A protein surface that mixes oily side chains with exposed backbone poses two problems at once. A binder has to cover the hydrophobic parts snugly, and it has to offer hydrogen bonds to the polar groups it cuts off from water. The site here, on an AsnC family transcriptional regulator from Pseudomonadota, is of that kind, with phenylalanines on a helix and a neighboring strand, and charged residues around the rim.

The target's sequence is: MTFIVMVELERERIDQLDAFRRIVRKEVQVQQCYYVTGEADFTLICTARNMADFEALTQRLFFENANVRRFRTSVVMDRAKVGLSVSTEEE

The binder is a 117-residue nanobody, which starts as: QVQLVESGGGLVQAGDSLRLSCAASGRLSGVTVMGWFRQAPGKERERVASIELRDGSTDYADSVKGRFTISRDNAKRTLYLQMNTLKPEDTAVYYCAAFKPLDGIYWGQGTQVTVSS

This is the structural model for those sequences.
């Protein structure tokens, strides 16, 4: 199962952003992490075997991290297109 | 939505006890963990204690183990923190939190605890 998670931190000093990145980099179930503009600070792409496995993931990433203020989850229903390449060709 | 209201804070002397209460209301289905956090002036927020609602298992920060006890009353939808042998370093704003693994974290407004020597 694939999940998109938007995360808002309580404090956003450089050391706290780096601390969050370190936690996420160690977490195998977080496949992608983006520092983004807008109301959220980070957007994560997560995988889990089932809903219970995902619930355990959010508890250790977000509840056990006191700097997480809020998060919102979207369950991916279909991977219609996945890619990150950018064309560099000119026409 | 989940609403949390803390009460029971105040000014006490070192060695005293206090009991904090957190009244929970709203849509509580999906809440799997509740807990207490605290934030002292100039410091980061830290987790103090948590309780799993499914099985009642608890977890405590090392700084409060043996002195603080988290409990809940299912019928009244109330979370408690019994704080014994209070120390000046326990001075902080205490926050109740409710966790929905799929939906987010909900916070109360906080209650001040001040421990004088």
């Amino acid at each position: 199962m694939t999940f998109i998670v938007m995360v808002e931190l309580e404090r956003e000093r450089i050391d706290q952003l780096d601390a969050f990145r370190r936690i996420v980099r160690k977490e195998v179930q977080v496949q992608q992490c983006y520092y983004v503009t807008g109301e959220a600070d980070f957007t994560l792409i997560c995988t889990a075997r089932n809903m219970a496995d995902f619930e355990a993931l959010t508890q250790r990433l977000f509840f056990e991290n006191a700097n997480v203020r809020r998060f919102r989850t979207s369950v991916v229903m279909d991977r219609a297109k996945v890619g990150l390449s950018v064309s560099t060709e000119e026409e | 939505q989940v609403q949390l209201v803390e009460s029971g804070g105040g000014l006490v002397q070192a060695g005293d006890s206090l009991r904090l209460s957190c009244a929970a209301s709203g849509r509580l289905s999906g809440v799997t963990v509740m807990g207490w956090f605290r934030q002292a002036p100039g410091k980061e927020r830290e987790r103090v204690a948590s309780i799993e609602l499914r099985d009642g298992s608890t977890d405590y920060a090392d700084s409060v183990k043996g002195r603080f006890t988290i409990s809940r009353d299912n019928a009244k939808r109330t979370l408690y923190l019994q704080m014994n042998t209070l120390k000046p370093e326990d001075t902080a704003v205490y926050y109740c939190a409710a966790f929905k693994p799929l939906d987010g974290i909900y916070w109360g407004q906080g209650t001040q605890v001040t421990v004088s020597s």

Every structure and binding outcome below is a computed prediction, and none has been measured. Residues are numbered sequentially along each chain, without an antibody numbering scheme. Each round changes the baseline, meaning the best design so far.

In the first round, the binder's third antigen-binding loop, CDR3, takes F99R, D103E and G104L. Its F99 rests against the target's T58, Q59, F63 and F71, while D103 and G104 only graze F71. Is this variant expected to keep, gain or lose binding? It is likely to lose a great deal, and no reliable bound pose emerges. Burying arginine's charge among aromatic rings is a plausible cause, though the three changes cannot be separated here.

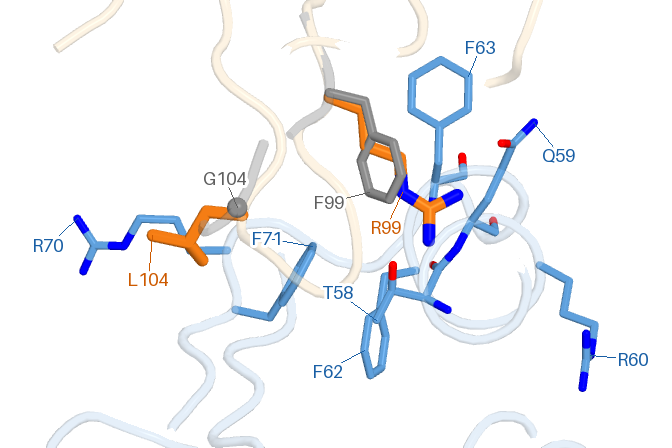
F99R and G104L laid onto the earlier pose near target T58, Q59, F63 and F71, with old side chains gray, new ones orange and target residues blue. Each close-up shows one of several predicted models, with close polar atoms joined by dashes; some don't hold up in repeat predictions, and the text doesn't count them.

The binder's R54, in CDR2, has no consistent contact with the target at this stage. Does R54A represent an improvement? No, predicted binding is neither better nor worse. Alanine finds no partner either, so the long charged side chain seems dispensable. The baseline stays as it is.

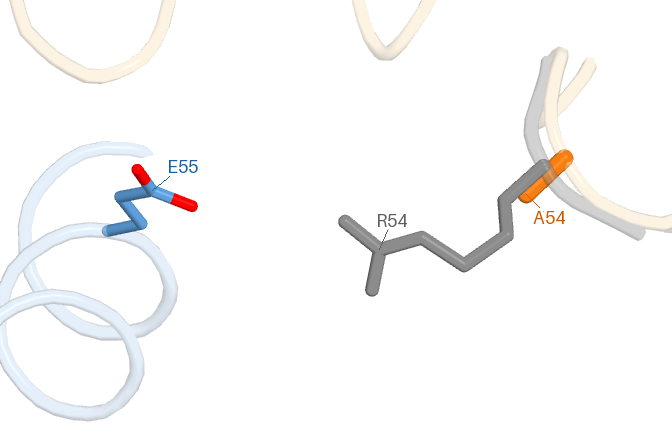
R54A, shown with the target's E55.

Next come P101R, G104W and I105G, all in CDR3. The binder's P101 lies against target E55 and makes a backbone hydrogen bond to T58, G104 skims target F71, and I105 leans on target F62 and F71. Do these changes damage the interface? Yes, binding likely suffers badly, and the variant cannot be placed with confidence. Adding two bulky residues while removing a rigid proline and a hydrophobic isoleucine may reshape the loop, but no single change can be blamed.

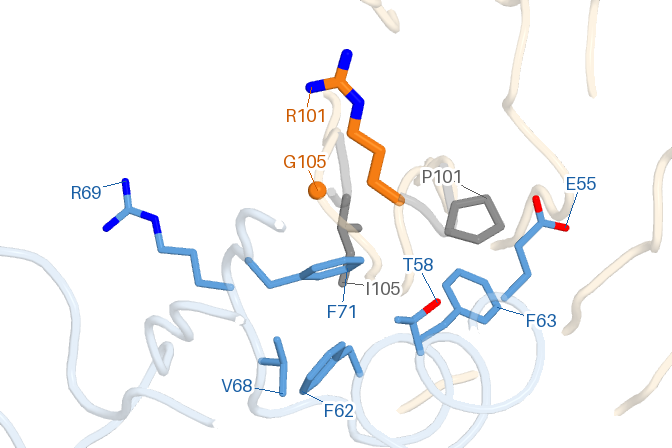
P101R and I105G laid onto the earlier pose, near target residues including E55, T58, F62 and F71.

G104S adds a small polar side chain where the binder's glycine only brushes the target's F71. Does the nanobody bind better with it? Yes, it is predicted to. S104 sits against F71 and hydrogen bonds to its backbone. Elsewhere, binder R45 gains packing against target E10, while binder L102 loses a backbone hydrogen bond to target T73. Serine probably suits this spot because it can satisfy a polar group on the strand while taking little room. G104S joins the baseline.

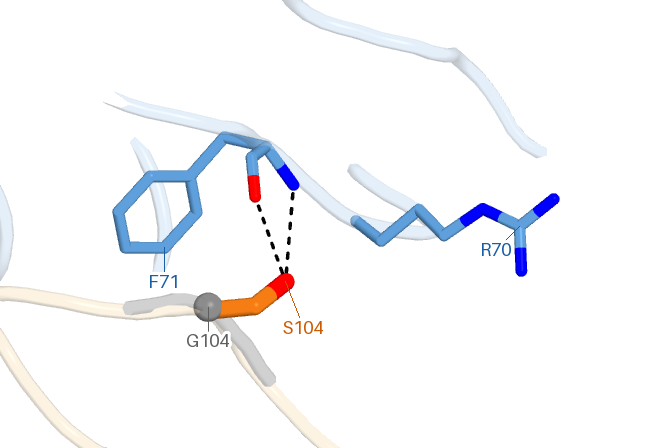
G104S beside the target's R70 and F71.

In CDR2, the binder's E52 hydrogen bonds to the target's Q59. Does E52P make binding any stronger? No, modelled binding stays about the same. Proline makes no lasting contact, and binder R45 no longer packs against target E10. The bond from glutamate apparently adds little on balance. The change is not kept.

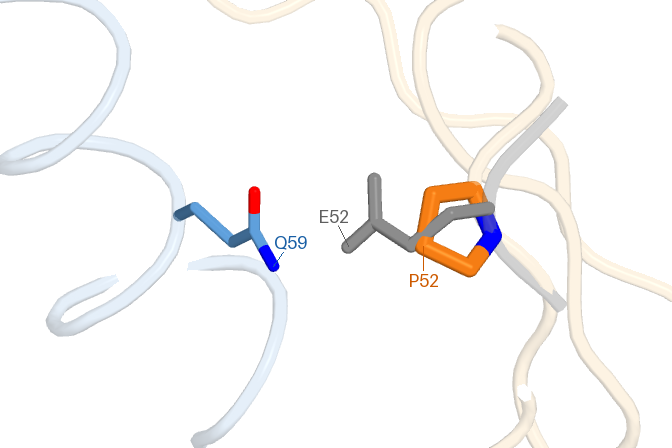
E52P, shown with the target's Q59.

The binder's G56, also in CDR2, sits clear of the target. What is the net effect of G56D? None is predicted. The aspartate stays out of contact too, presumably leaving its charge in water, and the baseline keeps its glycine.

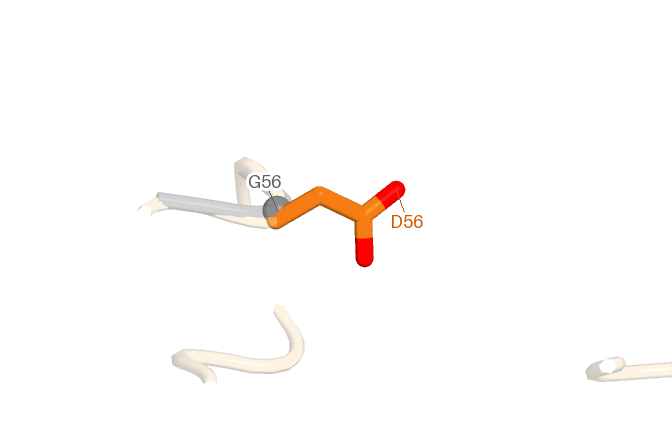
G56D, with no target residue close enough to be drawn.

F99L replaces the binder's ring that meets target T58, Q59, F63 and F71 with a smaller, branched side chain. Should we expect it to keep, gain or lose binding? It is likely to gain. Leucine reaches the same target residues, and its neighbors adjust. Binder V33 now meets target Q59, binder R47 meets target F63, and binder R45 hydrogen bonds to the backbone of target A66. In exchange, the binder gives up R45's packing on E10, P101's backbone bond to T58 and L102's contact with E55. Leucine may let the surfaces settle together better while keeping the patch hydrophobic. F99L is carried forward with G104S.

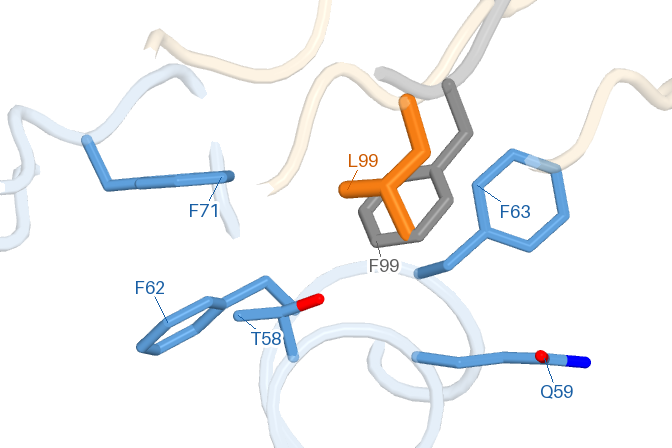
F99L among the target's T58, Q59, F62, F63 and F71.

The following round combines R54L, L99A and D103S. In this baseline, the binder's R54 forms a salt bridge with target E55, L99 covers target T58, Q59, F63 and F71, and D103 lightly touches target F71, R72 and T73. Is the combination an improvement? No, it is a large predicted regression, with no dependable pose. Alanine could leave a hollow where leucine sat, although the other two changes may contribute.

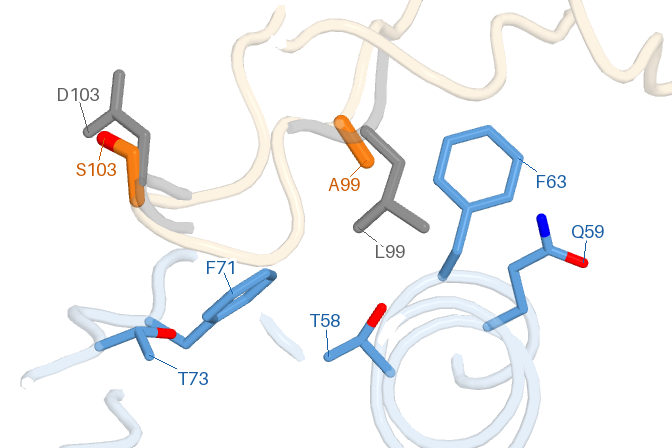
L99A and D103S, shown with the target's T58, Q59, F63, F71 and T73.

On its own, D103E lengthens the binder's acidic side chain that skims target F71, R72 and T73. Does it harm the interface? No, binding likely holds. Glutamate keeps the same charge and the same faint contacts, which suggests it was not the main trouble in the first round. The baseline is unchanged.

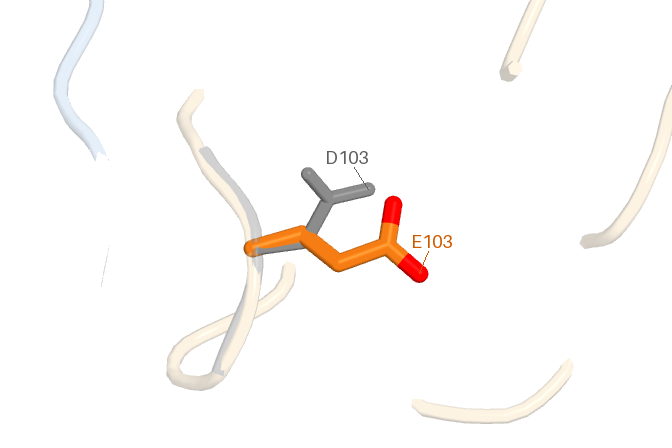
D103E, with no target residue near enough to appear.

The binder's L102, in CDR3, nestles against M51 and F54 on the target's helix. Is binding better with L102I? No, it is predicted to be worse. Isoleucine touches the same residues, but binder R47 leaves target F63, and binder P101 loses its packing on target T58 and its backbone bond to T73. P101 regains its backbone bond to T58, and binder R45 and I105 pick up packing on target E10 and F62, respectively. Branching closer to the backbone may nudge the loop into a poorer fit, so leucine stays.

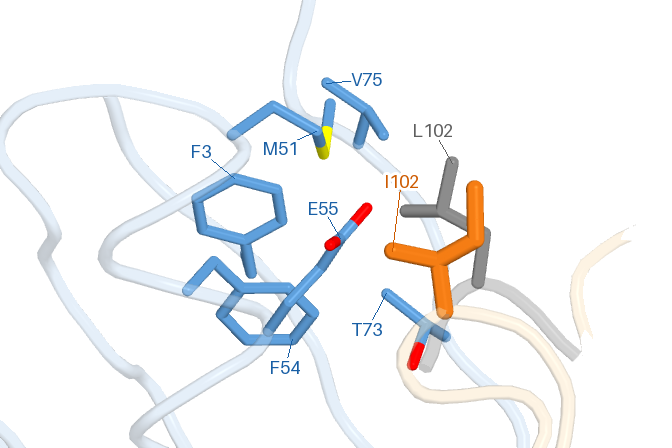
L102I among the target's F3, M51, F54, E55, T73 and V75.

At the end of CDR1, the binder's G35 only just reaches the target's F63. Does G35F strengthen binding? No, computed binding is far worse, and no trustworthy pose is found. Two aromatic rings can pack well together, but there is probably no room for the second one here.

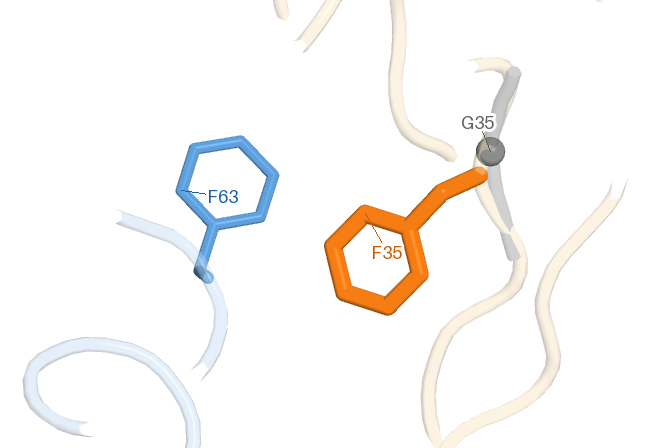
G35F beside the target's F63.

R54N puts a short, neutral amide in place of the binder's arginine that pairs with target E55. What is the net effect on binding? There is essentially none in the prediction, although asparagine makes no stable contact. An exposed salt bridge often earns little, since water serves both charges well, and that may be the case here. R54 remains.

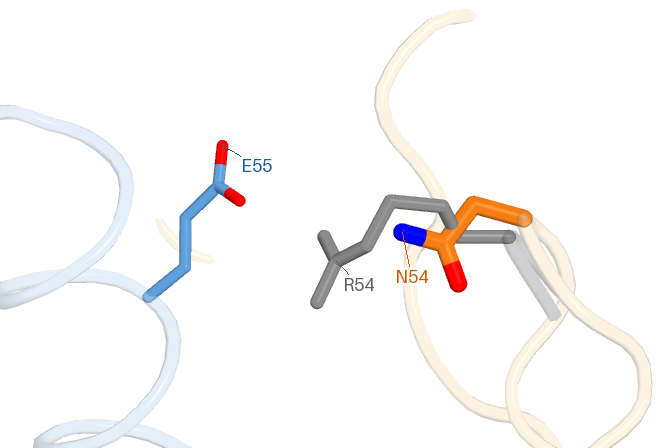
R54N, shown with the target's E55.

Now T32V and V33S in CDR1 arrive with D103E. The binder's T32 rests on target E55, V33 on target Q59 and F63, and D103 grazes the target's strand from F71 to T73. Is the variant expected to keep, gain or lose binding? It is likely to lose some. V32 only brushes E55 and Q59, S33 hydrogen bonds to Q59 while still touching F63, and E103 stays marginal. Binder R47 also loses F63. Since D103E alone was neutral, suspicion falls on looser packing by the CDR1 pair.

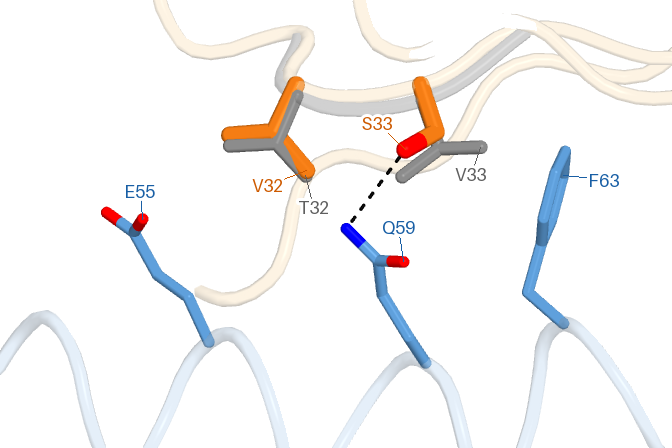
V33S and T32V near the target's E55, Q59 and F63.

At the base of CDR3, the binder's A97 makes glancing contact with the target's F63. Does A97L improve matters? No, it is a predicted regression. Leucine does press against F63, but binder R47 loses that ring, and binder R45 loses both its packing and its hydrogen bond with target A66. The extra bulk seems to buy its contact by displacing others.

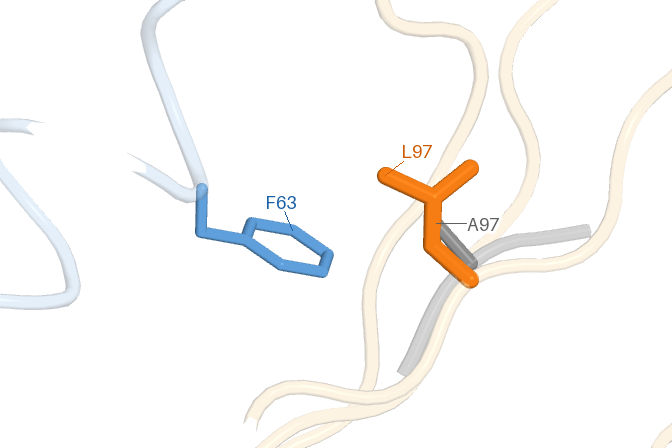
A97L beside the target's F63.

Another round brings E52Q, L53I and D103E. The binder's E52 hydrogen bonds to target Q59, L53 has no regular partner, and D103 skims target F71, R72 and T73. Do these changes damage the interface? No, they likely benefit binding. Q52 keeps the bond to Q59, I53 stays out of contact and E103 remains peripheral, so the contacts do not explain the gain. Removing a charge at position 52 or subtly reshaping CDR2 might help, but neither change is tested alone. All three enter the baseline.

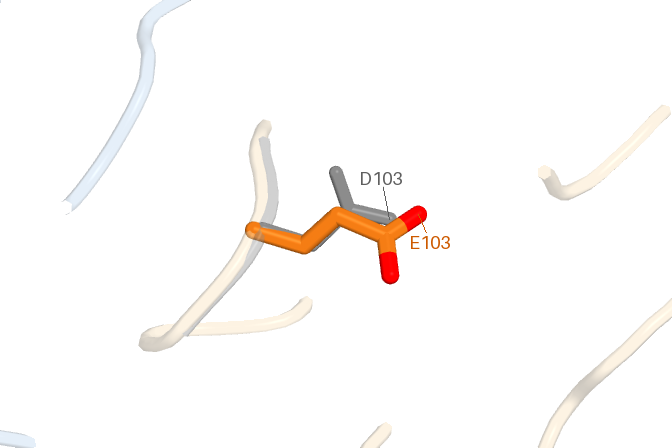
D103E in this variant, with no target residue within drawing distance.

V33S now comes by itself, replacing the binder's valine that lies against target Q59 and F63. Does the nanobody bind better with it? No, it is modelled as binding worse. Serine again hydrogen bonds to Q59 and touches F63, while binder E44 gains a salt bridge with target R13 and binder A97 meets F63. These additions apparently fail to replace valine's hydrophobic cover beside the ring, so valine stays.

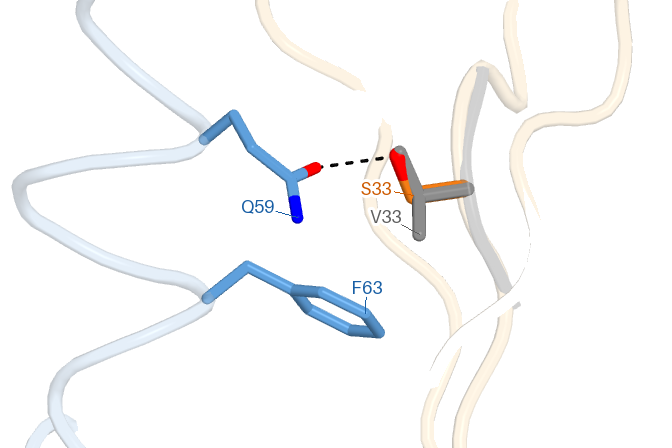
V33S with the target's Q59 and F63.

The binder's P101 currently sits against target E55 and T58 and makes a backbone hydrogen bond to T73. Does P101Y tighten binding? No, binding is expected to be far worse. Tyrosine spreads across the target's M51, F54, E55 and T58, but the bond to T73 is gone. Proline's compact ring probably holds CDR3 in a shape that matters more than broader contact, and it is retained.

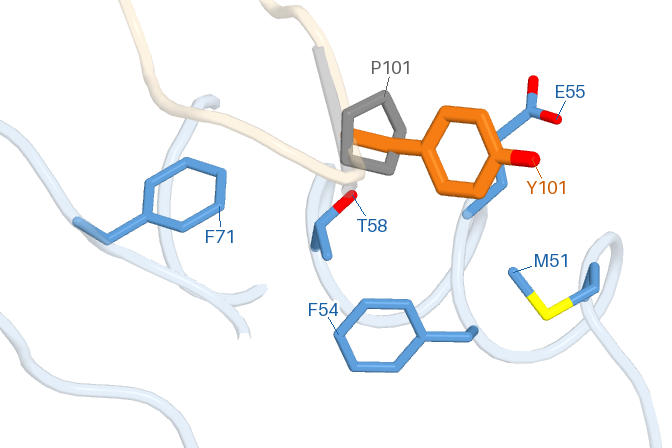
P101Y among the target's M51, F54, E55, T58 and F71.

G35L places an aliphatic side chain where the binder's glycine scarcely meets target F63. What is the net effect? A large net loss of binding is predicted. Leucine contacts F63, but the binder's F37 loses that ring, its T32 leaves target E55, and its R45 loses the bond to target A66. New salt bridges from binder E44 to target R11 and R13 do not compensate. As with phenylalanine, the likely explanation is that glycine leaves space that F63 needs.

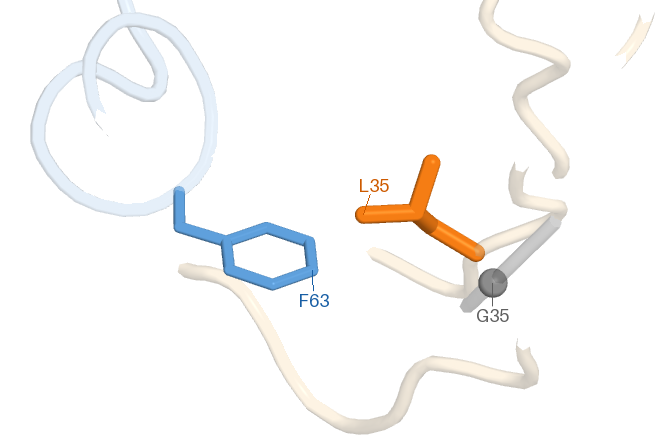
G35L beside the target's F63.

The best design overall carries E52Q, L53I, F99L, D103E and G104S. It is predicted to bind far better than the starting nanobody, with a confidently modelled interface.

Its sequence is: QVQLVESGGGLVQAGDSLRLSCAASGRLSGVTVMGWFRQAPGKERERVASIQIRDGSTDYADSVKGRFTISRDNAKRTLYLQMNTLKPEDTAVYYCAALKPLESIYWGQGTQVTVSS

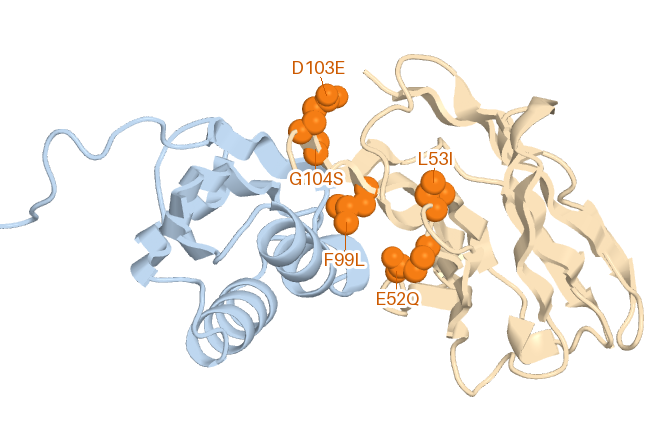
The whole final complex, with the target pale blue, the binder pale orange and side chains that differ from the start as orange spheres.

For this target, the predictions favor a close but uncrowded hydrophobic fit around its F63 and F71. Binder position 99 spans both rings and does better with leucine than phenylalanine, while arginine and alanine appear there only in combinations that fare very poorly. The binder's V33, F37, R47, S50 and I105 complete the surroundings of target F63. Valine is preferred to serine at 33, and the small G35 and A97 are best left small.

Along CDR3, the predictions favor proline at 101, leucine at 102 against target M51 and F54, and serine at 104 to bond with the backbone of target F71. The framework's R45 and W107 supply further hydrogen bonds to the target's backbone, though neither is varied here. Binder positions 52, 54, 56 and 103 tolerate the single changes tried. The things to avoid are extra bulk facing the target's F63, thinner hydrophobic cover beside it, and changes that disturb the shape of CDR3, even when they add a contact.